Client: What is the target?

Consultant: A bacterial DNA 3'-5' helicase, a DNA-unwinding enzyme, or possibly one domain of it.

Client: Here is the target sequence: MDEALFQTLRAWRLEQAHAQEVPPYVVFHDSHLRAIAAHRPVTLEALSELKGVGPHKLEQYGAAVIELVRKHLGGGANDTQTQD

And the starting minibinder: SEEEEEEAYIAGQSIKSQFRETKAFVEKKGISKEALLKAMSEVVRVEISDAAEKIPRKLAVKGAKEALEELKKEFPEDAKVIDALIALAEDMNN

Here is the predicted structure of the unmutated complex.
Amino acid sequence: MDEALFQTLRAWRLEQAHAQEVPPYVVFHDSHLRAIAAHRPVTLEALSELKGVGPHKLEQYGAAVIELVRKHLGGGANDTQTQD
Amino acid sequence: SEEEEEEAYIAGQSIKSQFRETKAFVEKKGISKEALLKAMSEVVRVEISDAAEKIPRKLAVKGAKEALEELKKEFPEDAKVIDALIALAEDMNN
Repeated sequence: MDEALFQTLRAWRLEQAHAQEVPPYVVFHDSHLRAIAAHRPVTLEALSELKGVGPHKLEQYGAAVIELVRKHLGGGANDTQTQD
Repeated sequence: SEEEEEEAYIAGQSIKSQFRETKAFVEKKGISKEALLKAMSEVVRVEISDAAEKIPRKLAVKGAKEALEELKKEFPEDAKVIDALIALAEDMNN
């Protein structure tokens, strides 16, 4: 399981929770973030297939989540992924 | 199996982590323990249901209950809320 991506997603969730004045689980449950970290969806379509990602969450968070996943995968190419 | 017990443990730890975050939020906002119970009931249902996709439901419920019992020791002031969550977890076994 991609722990670094999971922690990145949890940090993002905390920011959303604070901005919206809701508890973090309202944005996404931990199990949902673990599924995202495991599957690493890079399209909205792929993200929409994961449990907990309904139309409203996809509309509200989908682009941000995909950007975080893509940045994690692409941003690691020079630092992490190219080394192994 | 050992792998299935690890998944149950992870689900339990996720419940504990989200309880601490939700409790901190509820206390900071001055919101009621009823709100904490409502919020955590949703968390428990989701974490058990998602774990049950990978492991037997009874094992997922057991892991959740064990984590909630540990949480009750950590937060005795929330024992009534946590006992309700334990009952909810057990109800999901049926």

Where is the site?

Consultant: It spans the target's helical residues R10, L14, H18, P24, Y25, D30, S31, H32 and R34, and loop residues E21, V22, P23 and H29. The binder faces it with its first two helices. All structures and rankings here are computed, with no affinities measured.

Client: The first design changes the binder's S to D at position 14 and F to L at position 25, both in helix 1. S14 touches target D30, and F25 lies against target E21, V22 and P23. How does it rank?

Consultant: Below the start in predicted binding. No reliable pose emerges. Aspartate might repel D30, but the two changes cannot be separated here.

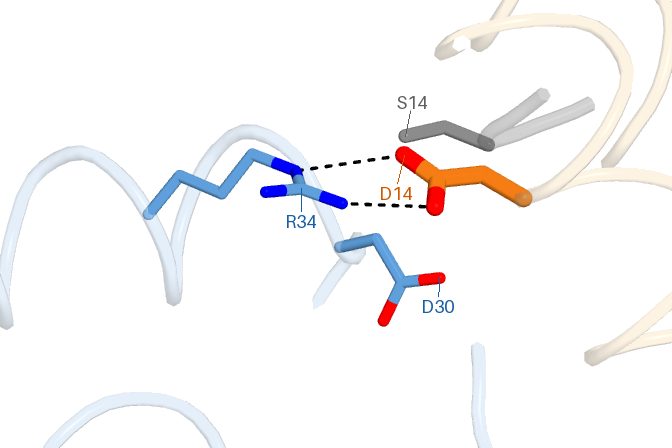
S to D at position 14 near target D30 and R34, with the old side chain gray, the new one orange and target residues blue. Here and below, any dashes link polar atoms that lie close in one sampled model; the text follows the consensus of the predictions, so the two can differ.

Client: What is the effect of Q to E at position 18 with A to G at position 39? Q18 hydrogen-bonds to target D30's backbone, and A39, in helix 2, rests against target Y25.

Consultant: Favourable: predicted binding improves, making this the current lead. E18 keeps the backbone bond despite the like charge on D30, while G39 only grazes Y25. The contacts don't explain the gain, and neither change can take sole credit.

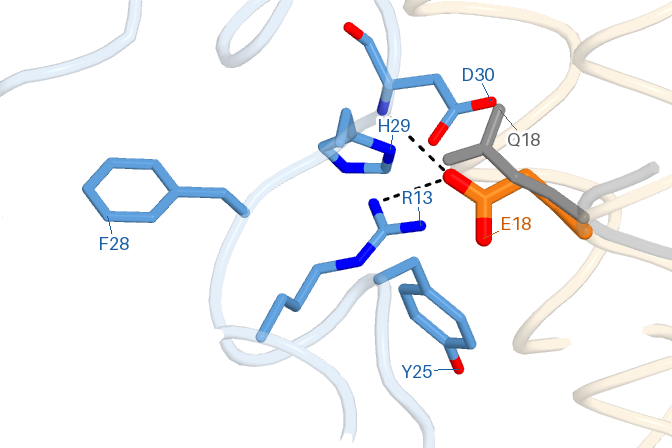
Q to E at position 18, with target R13, Y25 and D30.

Client: What comes of S to W at position 17 with E to K at position 18? S17 hydrogen-bonds to target R10, and E18 to target D30's backbone.

Consultant: Severely impaired predicted binding, with no dependable pose. Tryptophan may be too bulky, or lysine may be unwelcome near target R13, although D30 offers an opposite charge.

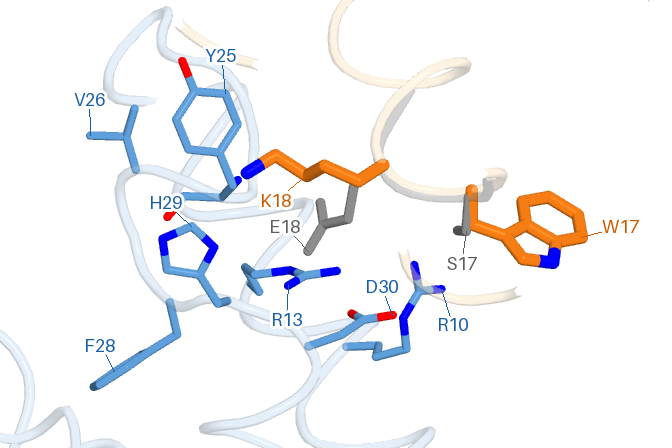
S to W at position 17 and E to K at position 18, laid onto the earlier pose, with target R10, R13 and D30.

Client: Is E to I at position 21 an upgrade? This binder glutamate forms salt bridges with target R10 and R13 and touches target P24.

Consultant: No, a predicted downgrade. Isoleucine still reaches P24 but cannot pair with the arginines, which probably favor an acidic neighbor.

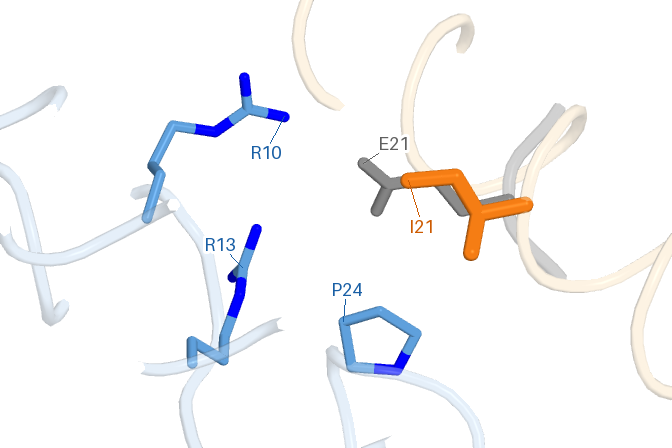
E to I at position 21, with target R10, R13 and P24.

Client: E42, in helix 2, lies against target H29. Does E to Y at position 42 strengthen or weaken the complex?

Consultant: It is predicted to weaken it greatly, leaving no convincing pose. The ring may not fit beside target H29 and Y25, or the acid may be missed.

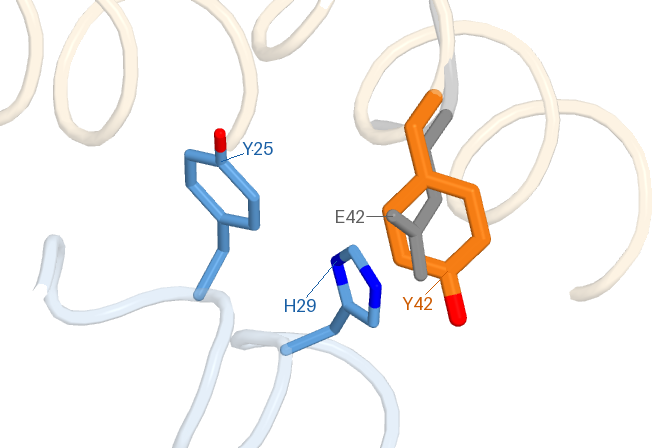
E to Y at position 42, with target Y25 and H29.

Client: Good or bad for binding: S to N at position 14 with E to D at position 18? Both current residues hydrogen-bond to target D30.

Consultant: Very bad, as modelled, and the pose is uncertain. These look conservative, but asparagine is larger than serine and aspartate shorter than glutamate. Either could upset closely spaced hydrogen bonds.

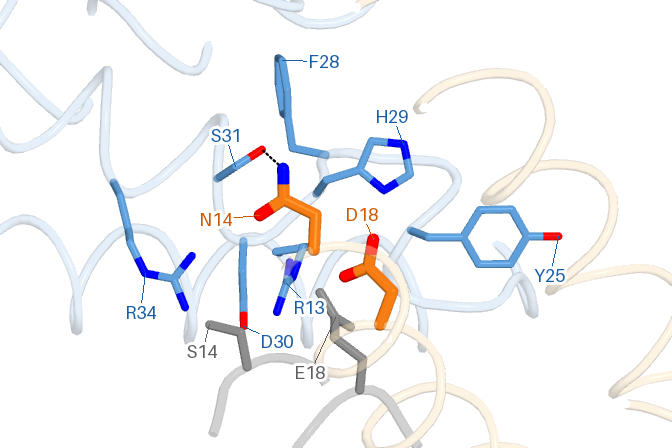
S to N at position 14 and E to D at position 18, with target H29, D30 and S31.

Client: How does Y in place of E at position 18 rank? The glutamate bonds to target D30's backbone, close to its negative charge.

Consultant: Far below the current lead in predicted binding, with no trustworthy pose. Removing the like charge is apparently not enough; a rigid ring may fit this spot poorly.

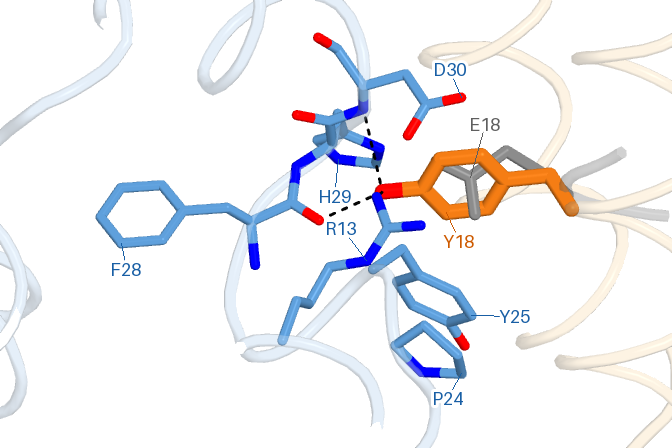
E to Y at position 18, with target P24, Y25 and D30.

Client: What is the effect of E to I at position 21 with K to R at position 29? Binder E21 pairs with target R10 and R13, and binder K29 with the target's own E21.

Consultant: Unfavourable: predicted binding suffers. R29 preserves its salt bridge, but I21 only touches target P24, and binder E18 loses its bond to D30. Arginine does not appear to make up for the isoleucine.

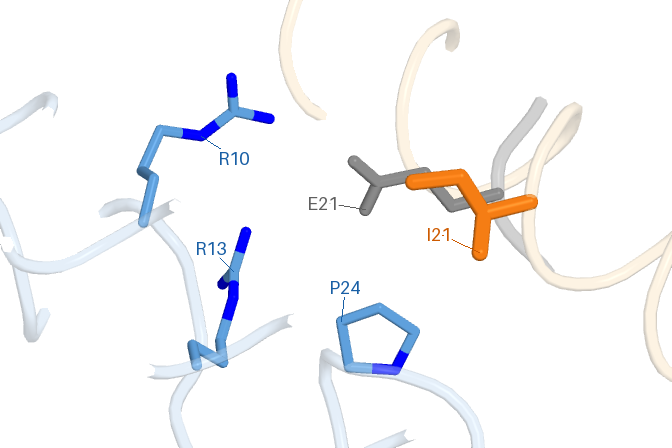
E to I at position 21, with target R10, R13 and P24.

Client: What comes of K replacing S at position 14, where serine hydrogen-bonds to target D30?

Consultant: Badly impaired predicted binding, without a credible pose. Lysine could complement D30, but it is long, and target R34 is nearby. Small size may matter more here than opposite charge.

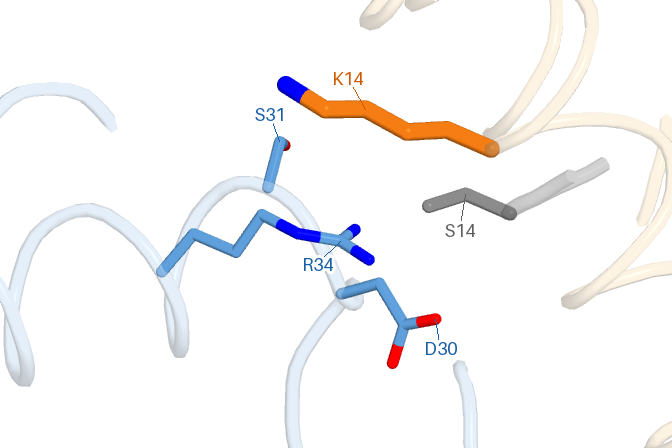
S to K at position 14, with target D30, S31 and R34.

Client: Is D to L at position 50 an upgrade? This helix 2 aspartate touches and hydrogen-bonds to target S31.

Consultant: No, a downgrade in the predictions. Leucine keeps the contact without the bond, although binder E47 gains one to S31. A greasy side chain probably suits this polar patch, near target K51, less than an acid does.

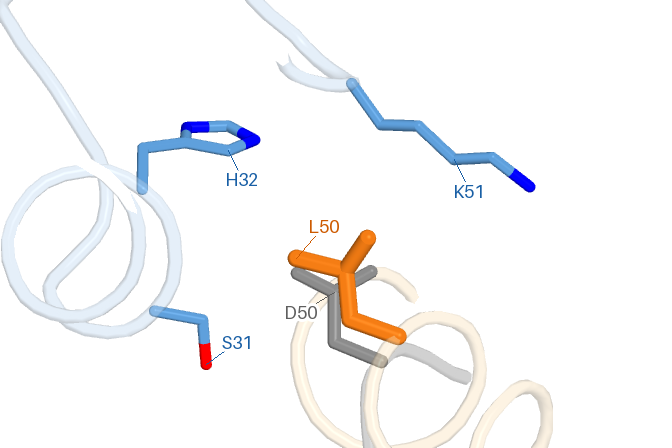
D to L at position 50, with target S31, H32 and K51.

Client: Does E to Y at position 18 with E to Q at position 42 strengthen or weaken the complex? These glutamates contact target D30 and H29, respectively.

Consultant: It weakens the modelled complex sharply, and no firm pose appears. Y18 does similar damage alone, so this says little about Q42.

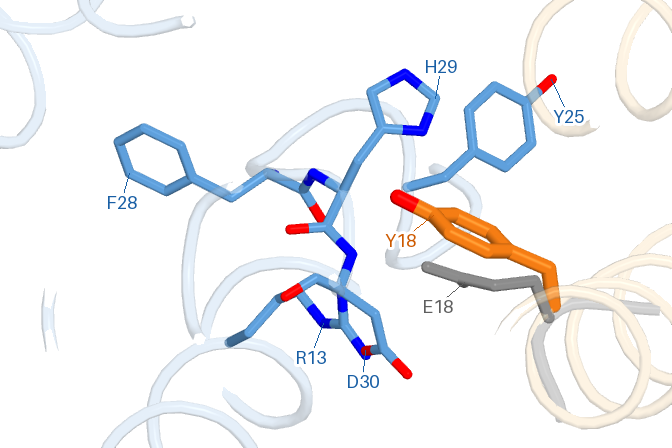
E to Y at position 18, laid onto the earlier pose, with target Y25, H29 and D30.

Client: Good or bad: E to N at position 18, swapping out the side chain that bonds to target D30's backbone?

Consultant: Bad for predicted binding. Asparagine only brushes target Y25 and D30. It is polar, but probably too short to make the backbone bond that glutamine and glutamate both manage.

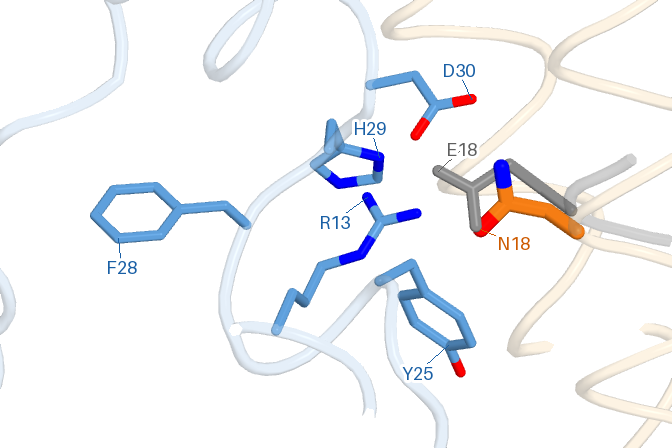
E to N at position 18, with target Y25, H29 and D30.

Client: How does F to L at position 25 rank by itself? The ring lies against target E21, V22 and P23.

Consultant: Above the current lead in predicted binding, so it takes over. Leucine covers the same residues. Binder E18 leaves D30, touches target P24 and Y25, and hydrogen-bonds to Y25's backbone, while binder E21 loses its bridge to R10. The smaller side chain may let the helix settle more comfortably.

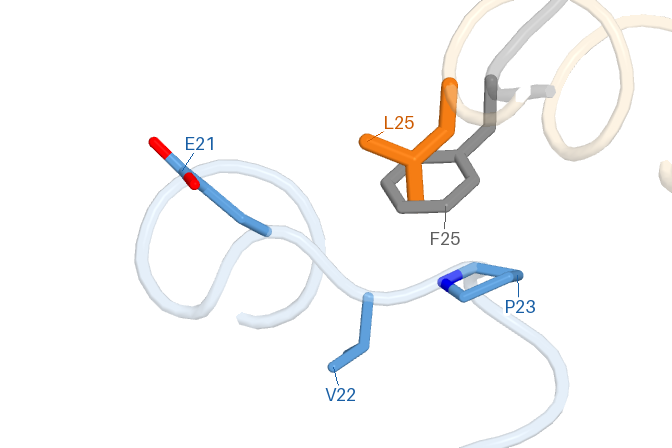
F to L at position 25, with target E21, V22 and P23.

Client: What is the effect of E to M at position 18 with D to Q at position 50? E18 now bonds to target Y25's backbone; D50 bonds to target S31 and pairs with target K51.

Consultant: Strongly unfavourable for predicted binding. M18 touches P24, Y25 and D30 without the backbone bond. Q50 still touches S31 but trades its polar links for a bond to target H32. Binder E42 loses its Y25 contact and H29 bond. Binder E21 gains salt bridges to R10 and R13, seemingly too little compensation. Either change could be responsible.

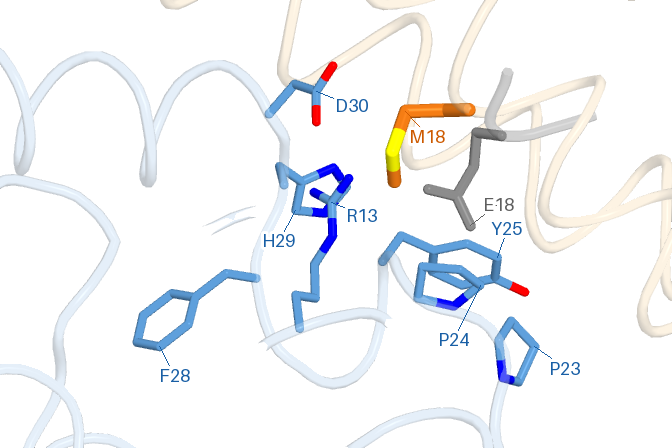
E to M at position 18, with target P24, Y25 and D30.

Client: What comes of S to D at position 14 alone, replacing the hydroxyl that bonds to target D30?

Consultant: Heavily impaired predicted binding, with no settled pose. Extra bulk and repulsion from D30 are plausible causes. Since L25 helps alone, this also points to D14 as the first design's problem.

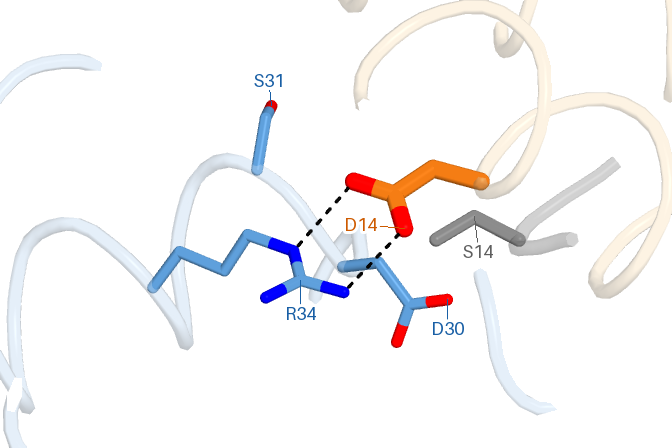
S to D at position 14, with target D30, S31 and R34.

Client: Is E to S at position 53 with A to S at position 67 an upgrade? E53 forms a salt bridge with target K51; A67, in helix 3, has no lasting target contact.

Consultant: Yes, a predicted upgrade, and it becomes the current lead. Neither serine keeps contact with the target, and binder D50 loses its bond to S31. The contacts don't account for the gain, and neither change is tested alone.

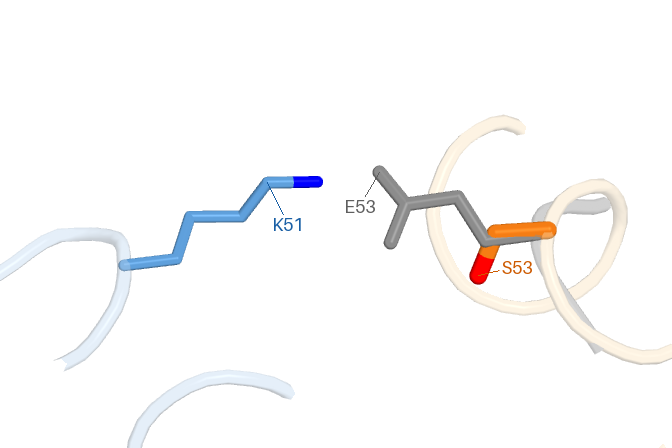
E to S at position 53, with target K51.

Client: Does V in place of D at position 50 strengthen or weaken the complex? The aspartate now simply touches target S31.

Consultant: It is expected to weaken it. Valine also touches S31. Binder K29 gains a bond to target E21's backbone, but binder E47 loses one to D30's. As with leucine, losing polarity or charge may be the cost, and valine is also a poor helix former.

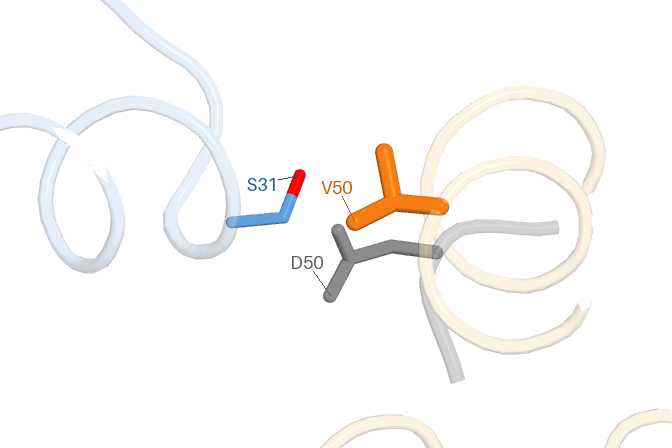
D to V at position 50, with target S31.

Client: Good or bad: V to F at position 26? This helix 1 valine has no regular contact with the target.

Consultant: Good for predicted binding, and the change is kept. Phenylalanine reaches target P23. Aromatic rings often sit well against proline, so it probably adds nonpolar contact beyond valine's reach.

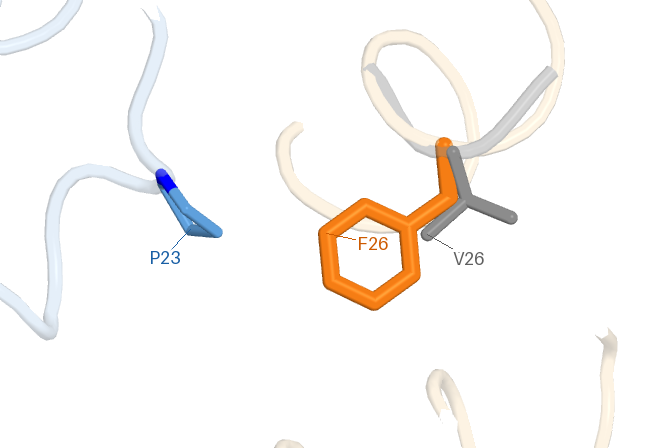
V to F at position 26, with target P23.

Client: Which design is best overall?

Consultant: That last one, which ranks far above the start with a confidently predicted interface. It carries E18, L25, F26, G39, S53 and S67: SEEEEEEAYIAGQSIKSEFRETKALFEKKGISKEALLKGMSEVVRVEISDAASKIPRKLAVKGAKESLEELKKEFPEDAKVIDALIALAEDMNN

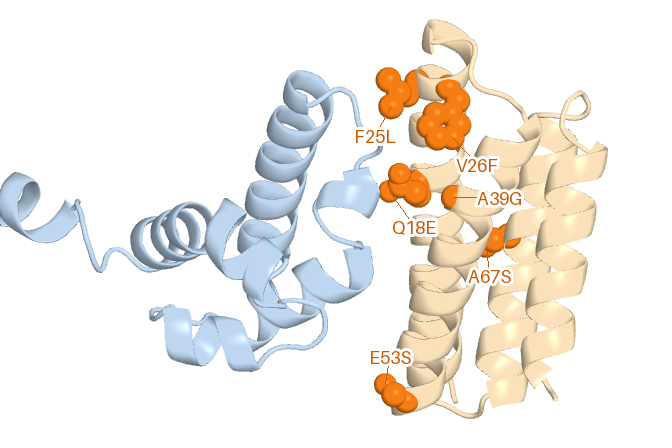
The final complex, with the target pale blue, the binder pale orange and side chains that differ from the start as orange spheres.

Client: What does this target want from a binder?

Consultant: On helix 1, the predictions favor a small serine at 14 for target D30 and glutamate at 18, long and polar enough to reach the target's backbone. Leucine at 25 and phenylalanine at 26 suit the patch around target P23. Glutamate beats isoleucine at 21, although its salt bridges are absent from the final model. Binder S17 bonds to target R10, and a positive residue at 29 pairs with target E21.

On helix 2, they favor glutamate over tyrosine at 42, beside target Y25 and H29, and aspartate at 50, beside target S31. Binder V43 and V46 lie against H29, and E47 bonds to the backbone of D30 and S31, though these three are never varied.

Avoid larger or charged residues at 14, short or aromatic ones at 18, and hydrophobic replacements at 21 and 50. Fit appears to matter more than extra salt bridges, since predicted binding can improve even as one disappears.